The binder covered a surface made of strands, an adjoining helix and nearby loops on an endoribonuclease L-PSP/chorismate mutase-like protein from the fungal group leotiomyceta. The binder was an 83-residue minibinder.

Target sequence: MPIKGGWDPNTGEFYKEINAQIDQAFANVDLALKTAGGKGWSQVYRVNSYHVPINNEALEAMVRNFRKWMPDHEPLWTCVGVTRLGEDDMRVEIEVVAHDPK

Starting binder: MKIEVKDGRLKFRIGDDIYDAEILSIEIEENDELGIVKLRLEVKDDDGNKEIAELAGFESNPDYAELLKKLRKKEDKFSFYLN

Here is the predicted structure of the unmutated complex.
């Protein structure tokens, strides 16, 4: 299942502002789910996220996006603060598990 | 991600990396506005280095309810598992 950071899909660069990077990470996950033949976030039941750092601004942006993308349900969500992700400018990485699109 | 607390140790795996450290303290903070529970754990690795491990998730997750119950009892030995 998708593991996505908040890179711009056209340039591969990361927004420096955390709200923008998290917003883009959610959009990247949506694209990956739909590309796999699903309906997007509505089929997601588990979310793990990784943050550099975990702080109130990041958590607020995550919850805002959960409410925006999944207004009718709430997934199981656990997040953890880590010291570094796969890219120097990556501040969030989101892993999801979704129901089979059948 | 799989997070385990057992025998006073915090264990979890991110990819191929395994984290395993002694828990020195646990702080719990609830945020009703966001509907989340935050855990802040002071941990010590086997080399004696101390660090802070931070975890969070939705209050509605039943694993957090079980965790809170165990922590409020202040048991010296407890185990829990977060999915």
């Amino acid at each position: 299942m998708p593991i996505k950071g908040g890179w711009d899909p056209n340039t591969g660069e990361f927004y420096k502002e955390i709200n923008a990077q998290i917003d883009q990470a959610f959009a990247n996950v949506d694209l990956a789910l739909k590309t796999a033949g699903g309906k997007g976030w509505s089929q997601v039941y588990r979310v793990n996220s990784y943050h550099v750092p975990i702080n109130n601004e990041a958590l607020e942006a995550m919850v805002r996006n959960f409410r925006k993308w999944m207004p009718d349900h709430e997934p199981l969500w656990t997040c953890v603060g880590v010291t570094r992700l796969g890219e120097d400018d990556m501040r969030v990485e989101i892993e999801v598990v979704a129901h089979d699109p059948k | 991600m799989k997070i385990e607390v057992k025998d006073g140790r915090l264990k979890f795996r991110i990819g191929d990396d395994i984290y395993d450290a002694e828990i020195l303290s646990i702080e719990i903070e609830e945020n009703d506005e966001l509907g989340i529970v935050k855990l802040r754990l002071e941990v010590k690795d086997d080399d004696g280095n101390k660090e802070i491990a931070e975890l969070a998730g939705f209050e509605s997750n039943p694993d957090y309810a079980e965790l809170l119950k165990k922590l409020r009892k202040k048991e010296d030995k407890f185990s829990f598992y977060l999915n």

At the outset, the backbones of binder Glu54, Ala56 and Phe58 were hydrogen-bonded to those of target Gly81, Cys79 and Trp77, pairing the chains along a strand edge. On one side, binder Leu34, Ile36 and Lys38 lay against the target helix bearing Leu59 and Val63. On the other, binder Met1, Phe12 and Ile14 covered the patch around target Tyr50 and Val80.

All structures and effects on binding here came from prediction, so they are informed guesses, not measurements. Each mutant carried one swap and was compared with the current lead, initially the starting binder.

## Mutant 1: Asp17Glu

Asp17Glu, in the binder's third strand, was predicted to be tolerated, with little change. Neither acid made a lasting contact with the target, so the extra methylene apparently had nothing to disturb. The starting binder remained the current lead.

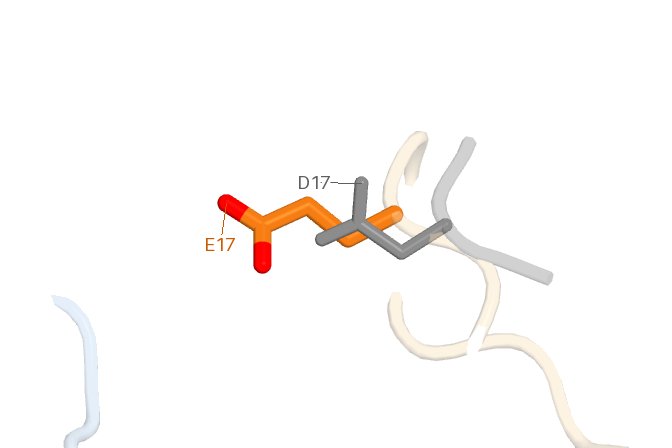
Asp17Glu, with the old side chain gray and the new one orange; target residues, blue in the close-ups, are too distant to appear here. Only one of the repeated predictions is pictured each time, with dashes for its possible hydrogen bonds; only those that persist from model to model count as bonds in the text.

## Mutant 2: Tyr19Trp

Swapping binder Tyr19 for tryptophan left predicted affinity about the same. Neither ring on this third-strand position engaged the target consistently, so the added aromatic surface found no partner. The swap was not kept.

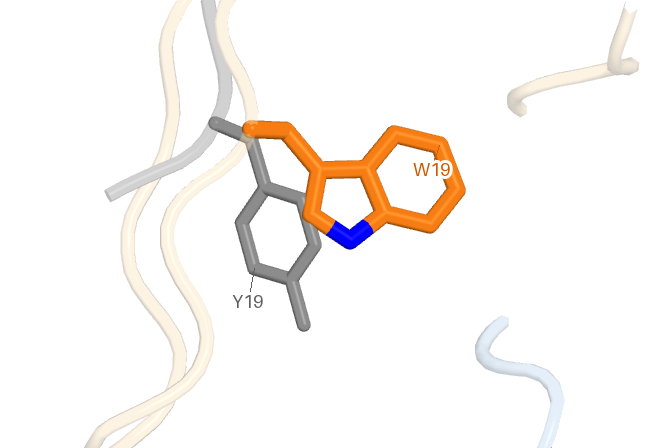
Tyr19Trp, with no target residue near enough to draw.

## Mutant 3: Phe58Tyr

With Phe58Tyr, the modelled interaction got stronger, and this mutant became the current lead. Like phenylalanine, the tyrosine in this binder loop rested against target Phe66, Glu74, Pro75 and Trp77 and kept the backbone bond to Trp77.

The differences lay elsewhere. Binder Ile36 gained packing with target Trp77, and binder Pro62 with target Leu76. Binder Asn61 gained a hydrogen bond to target Thr78, while binder Asn83 lost its backbone bond to target Arg46. The added hydroxyl had no evident hydrogen-bond partner, so the benefit may have come from a subtle reseating of the binder.

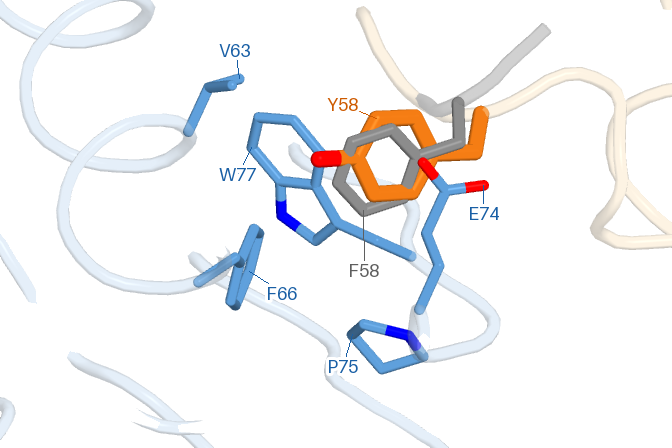
Phe58Tyr among target Val63, Phe66, Glu74, Pro75 and Trp77.

## Mutant 4: Ile14Ala

Ile14Ala, in the binder's second strand, was predicted to be advantageous and was carried forward. Alanine still touched target Tyr50, as isoleucine had. Meanwhile, binder Asp17 began to pack against target Val82 and Thr83 and to hydrogen-bond with the backbone and side chain of Thr83. Removing a bulky, branched group plausibly let this part of the binder settle closer to the target loop.

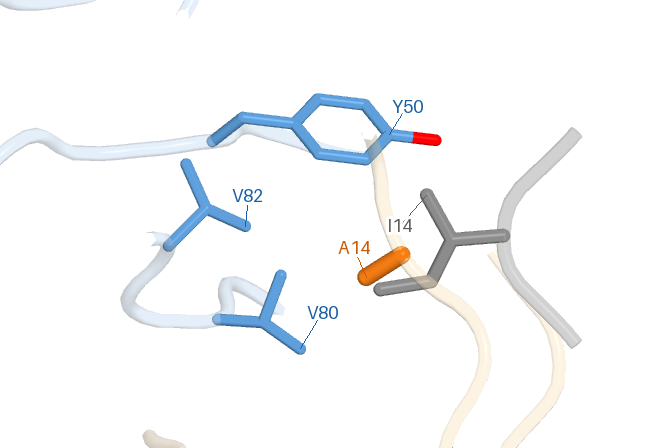
Ile14Ala beside target Tyr50, Val80 and Val82.

## Mutant 5: Asp17Asn

Predicted affinity decreased with Asp17Asn, and the current lead stood. Asparagine stayed against target Val82 but lost aspartate's packing and hydrogen bonds with target Thr83. The amide is similar in size, but it is uncharged and replaces an accepting oxygen with a donor, which probably suited this loop less well.

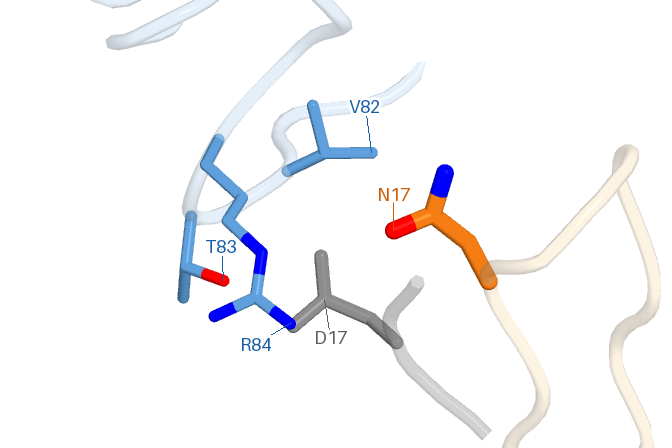
Asp17Asn near target Val82, Thr83 and Arg84.

## Mutant 6: Tyr19Trp

Tyr19Trp, now made in a binder carrying Tyr58 and Ala14, was expected to hurt and was dropped. Again, neither ring held a contact with the target. The contacts therefore did not explain why a previously neutral swap had become costly.

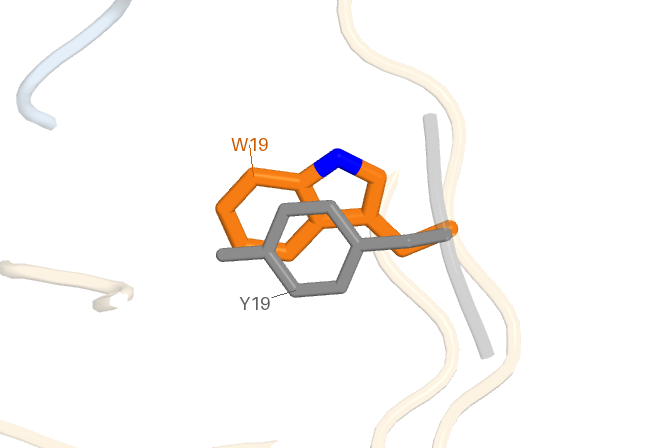
Tyr19Trp, with no target residue in drawing range.

## Mutant 7: Asn61Lys

The binder loop swap Asn61Lys was predicted to be severely damaging and was rejected. Lysine kept the packing on target Leu76 but lacked asparagine's hydrogen bond to target Thr78.

Farther away, binder Ala14 left target Tyr50, and binder Asp17 lost its hold on target Val82 and the Thr83 backbone. New packing of binder Met1 on target Thr78 and binder Ala56 on target Cys79 did not compensate. The long, charged side chain seemingly shifted the binder as a whole.

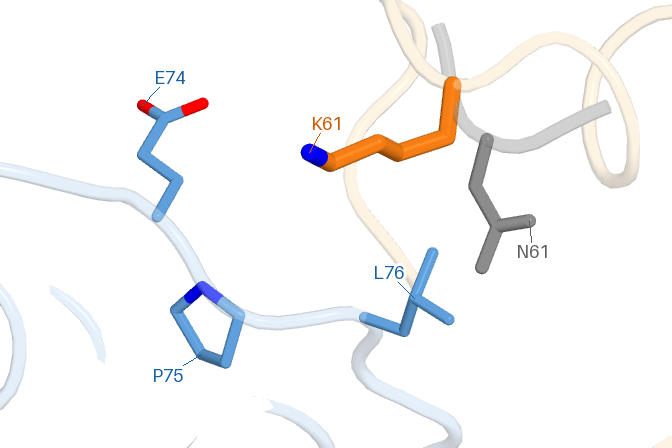
Asn61Lys near target Glu74, Pro75 and Leu76, with the old binder laid onto the new pose.

## Mutant 8: Asp17Glu

When Asp17Glu was made in the current lead, the modelled interaction got weaker, so aspartate stayed. Glutamate held none of aspartate's contacts with target Val82 and Thr83, although binder Met1 gained packing on target Thr78 and binder Leu34 on target Leu59. Unlike in the starting binder, position 17 now belonged to the interface, which probably explained its new sensitivity.

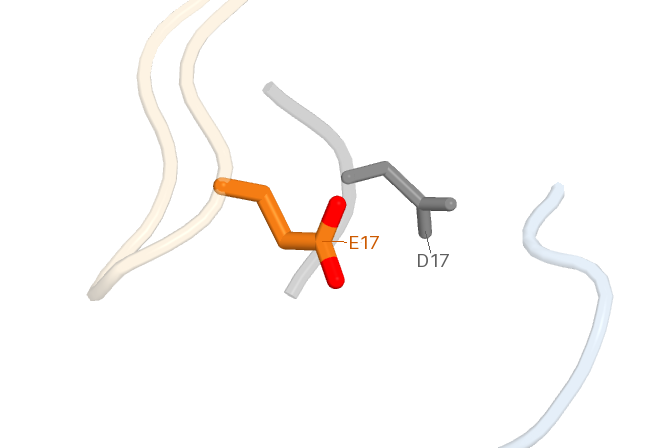
Asp17Glu, with the old binder laid onto the new pose and no target residue close enough to show.

## Mutant 9: Leu34Glu

Predicted affinity decreased sharply with Leu34Glu, which was discarded. Leucine, in a binder loop, had packed on Glu60 and Val63 of the target helix. Glutamate exchanged that packing for a salt bridge with target Arg67.

Across the interface, binder Met1 lost target Asn48 and Tyr50, while binder Ile3 gained target Cys79 and Val80 and binder Phe12 gained target Tyr50. An ion pair was apparently a poor substitute for a fitted hydrophobic contact, perhaps especially beside the target's own acidic Glu60.

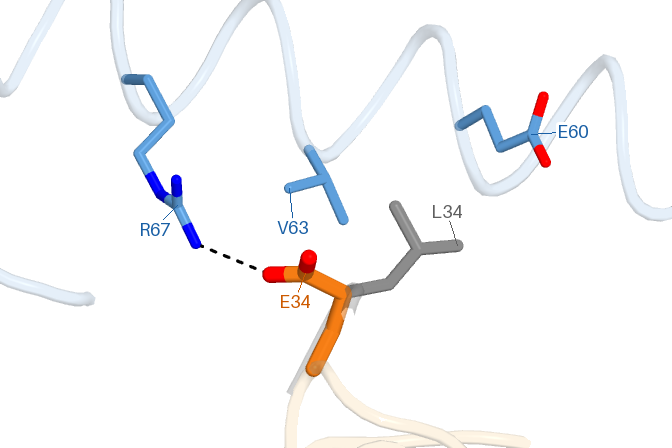
Leu34Glu facing target Glu60, Val63 and Arg67.

## Mutant 10: Leu34Phe

Leu34Phe was expected to hurt, though less than glutamate, and leucine was retained. The ring still packed on target Glu60 and Val63, and binder Ile36 now reached Val63 too. However, binder Tyr58 lost contact with target Pro75, and binder Ser60 lost its hydrogen bond to target Glu74. This suggested that shape mattered here as well as hydrophobicity.

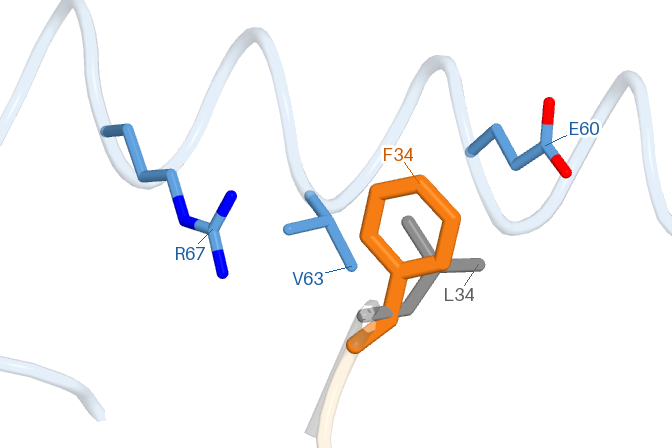
Leu34Phe against target Glu60, Val63 and Arg67.

## Mutant 11: Asp17His

Asp17His was predicted to be damaging and was not adopted. Histidine touched target Val82 but made none of aspartate's contacts with target Thr83, perhaps because its ring could not place an acceptor in the same spot. Binder Met1 gained packing on target Thr78 but lost a backbone hydrogen bond to target Tyr50.

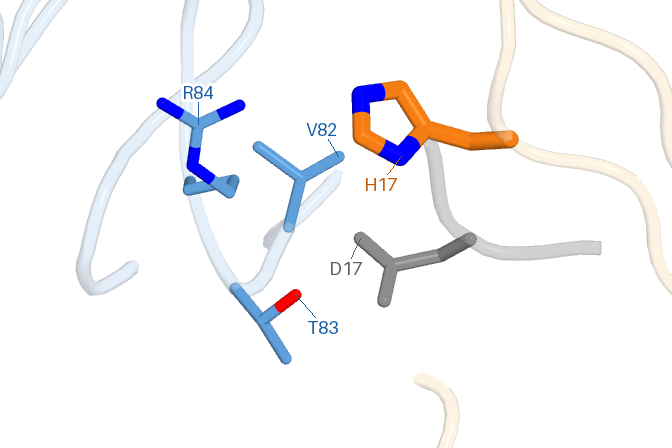
Asp17His beside target Val82, Thr83 and Arg84.

## Mutant 12: Gly15Arg

Predicted affinity increased with Gly15Arg, making this mutant the current lead. Glycine, in a binder loop, had only grazed target Tyr50. Arginine lay against target Tyr50 and Leu85 and formed a salt bridge with target Glu93, while binder Ser60 lost its bond to target Glu74. A long side chain with a polar tip seemed well suited to this unused surface, although this swap alone could not separate packing from charge.

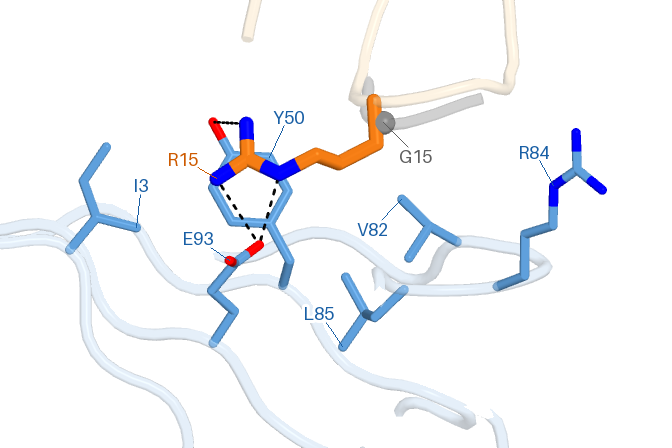
Gly15Arg with target Ile3, Tyr50, Val82, Arg84, Leu85 and Glu93.

## Mutant 13: Arg15Gln

Arg15Gln was predicted to be tolerated, with no clear gain, so arginine stayed. Glutamine preserved the packing on target Tyr50 and Leu85, added target Val82, and replaced the salt bridge to target Glu93 with a hydrogen bond. Binder Asp16 lost a salt bridge with target Arg84. Packing plus a polar link thus appeared sufficient at position 15, even without a positive charge.

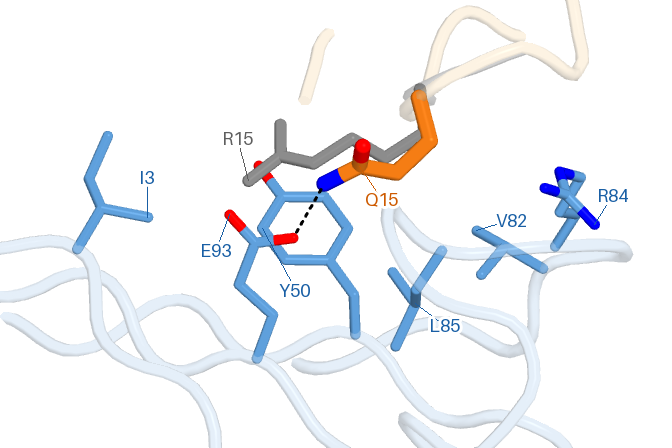
Arg15Gln with target Ile3, Tyr50, Val82, Arg84, Leu85 and Glu93.

## Mutant 14: Leu55Ala

The modelled interaction got weaker with Leu55Ala, and the swap was set aside. Leucine, on the binder's pairing strand, had packed on target Val80, whereas alanine merely brushed target Ile54, Cys79 and Val80. Binder Met1 also lost its backbone bond to target Tyr50, though binder Ser60 regained target Glu74. A methyl group was probably too small to cover the valine.

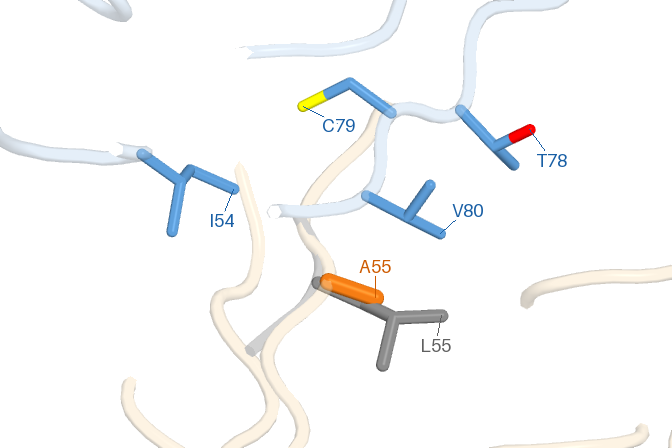
Leu55Ala near target Ile54, Thr78, Cys79 and Val80.

## Mutant 15: Gly35Arg

Gly35Arg, in the binder's fourth strand, was expected to hurt badly and was rejected. Glycine had made only glancing contact with target Arg67. The mutant could not be placed reliably on the target, so its contacts offered no explanation. Crowding, repulsion from Arg67 or the loss of a backbone shape that favors glycine were all possible.

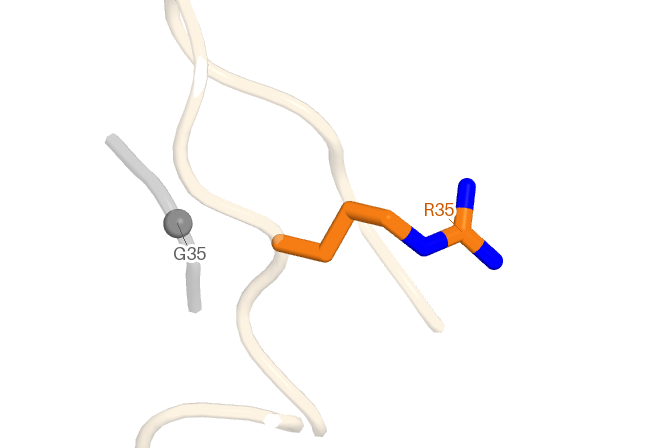
Gly35Arg, with no target residue near enough to appear.

## Mutant 16: Asp17Glu

With Arg15 in place, Asp17Glu was again predicted to be damaging and was left out. This time glutamate reproduced aspartate's packing on target Val82 and Thr83 and its hydrogen bonds to Thr83, and binder Ser60 regained target Glu74. The contacts did not account for the decline, though a longer, more flexible side chain may pay more to hold the same position.

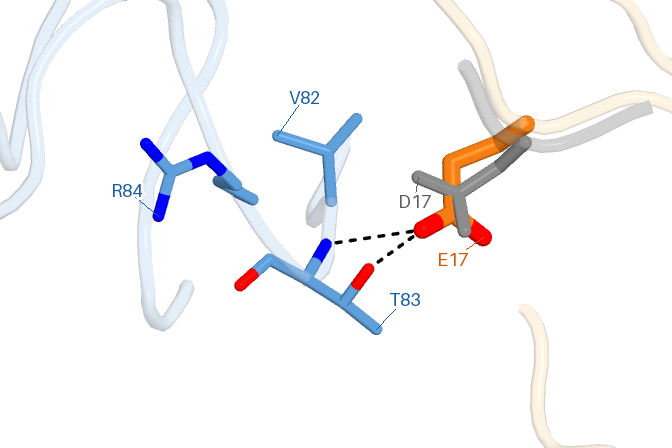
Asp17Glu alongside target Val82, Thr83 and Arg84.

## Mutant 17: Asp17Thr

Predicted affinity decreased with Asp17Thr, leaving the current lead unchanged. Threonine kept the packing on target Val82 and the hydrogen bonds to target Thr83, but no longer packed against Thr83. Binder Met1 lost its backbone bond to target Tyr50, while binder Ser60 regained target Glu74. Together, the swaps at position 17 suggested that both aspartate's short reach and its charge mattered.

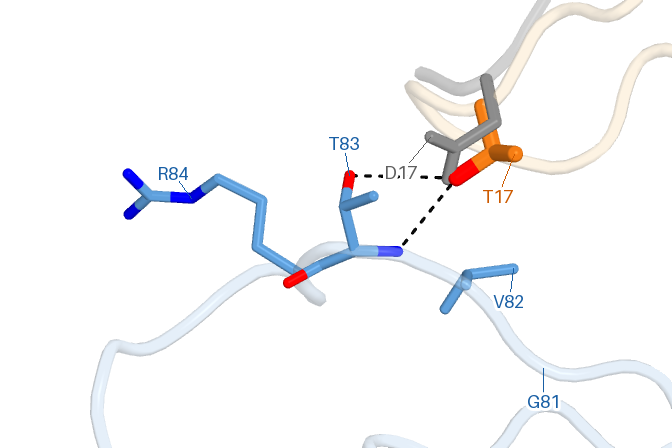
Asp17Thr near target Gly81, Val82, Thr83 and Arg84.

## Mutant 18: Lys38Arg

Lys38Arg, in the binder's fourth strand, was predicted to be tolerated but brought no real improvement, so lysine remained. Both residues hydrogen-bonded to target Asn56 and packed on target Leu59, as long chains ending in donors can. Binder Ser60 again bonded to target Glu74, without evident benefit.

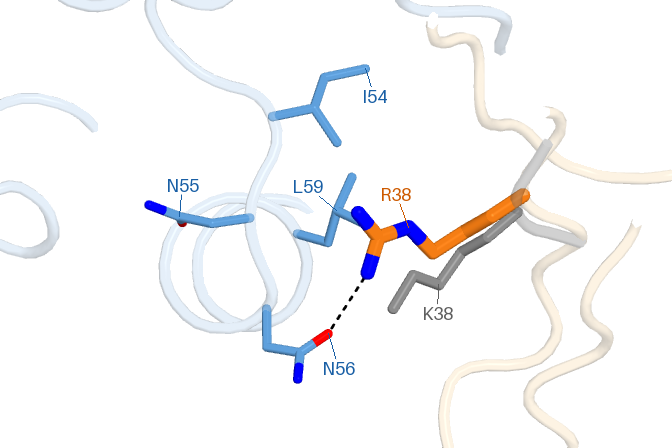
Lys38Arg beside target Ile54, Asn55, Asn56 and Leu59.

## Mutant 19: Ile3Tyr

With Ile3Tyr, in the binder's first strand, the modelled interaction got much weaker, and the swap was not kept. Tyrosine traded isoleucine's packing on target Val80 for a hydrogen bond to target Thr78. Binder Met1 lost both Val80 and its backbone bond to target Tyr50, and binder Asp16 lost its salt bridge with target Arg84. The large ring probably disrupted the snug cover over Val80.

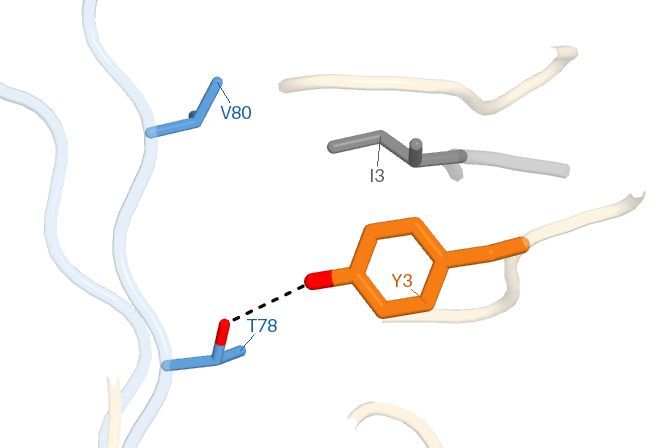
Ile3Tyr next to target Thr78 and Val80.

## What the predictions favored

The best design overall was mutant 12, which combined Phe58Tyr, Ile14Ala and Gly15Arg. Its interface was modelled confidently, and its predicted affinity was far higher than that of the starting binder.

Final binder: MKIEVKDGRLKFRARDDIYDAEILSIEIEENDELGIVKLRLEVKDDDGNKEIAELAGYESNPDYAELLKKLRKKEDKFSFYLN

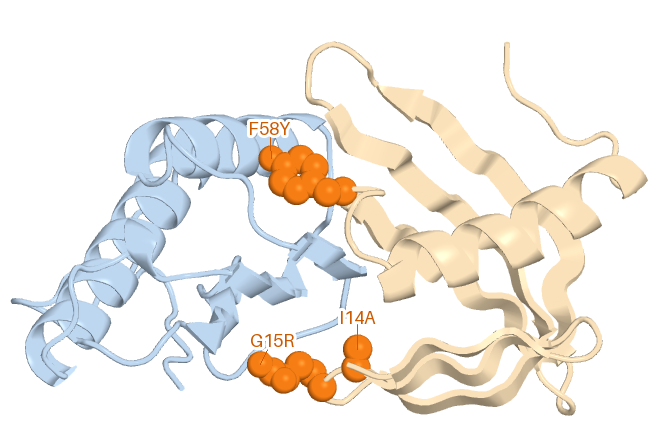
The final complex, with the target pale blue, the binder pale orange and the side chains that differ from the start as orange spheres.

The favored design retained backbone pairing with target Trp77, Cys79 and Gly81, flanked by hydrophobic packing. Over target Val80, the predictions preferred binder Ile3 and Leu55, accompanied by the untested Met1. Against the target helix they favored leucine at binder position 34 and accepted lysine or arginine at 38. Near target Trp77 and Thr78, they preferred tyrosine at binder position 58 and the short, polar asparagine at 61.

Around target Tyr50 and the Val82 to Leu85 loop, the predictions favored a small residue at binder position 14, a long polar one such as arginine or glutamine at 15, and aspartate at 17 to meet target Thr83.

They disfavored large rings at binder positions 3 and 34, tryptophan at 19, trimming Leu55, and replacing Asp17 once it was engaged. The heaviest predicted penalties came from putting a long, positive side chain at binder position 35 or 61, or from trading hydrophobic packing at 3 or 34 for a polar contact.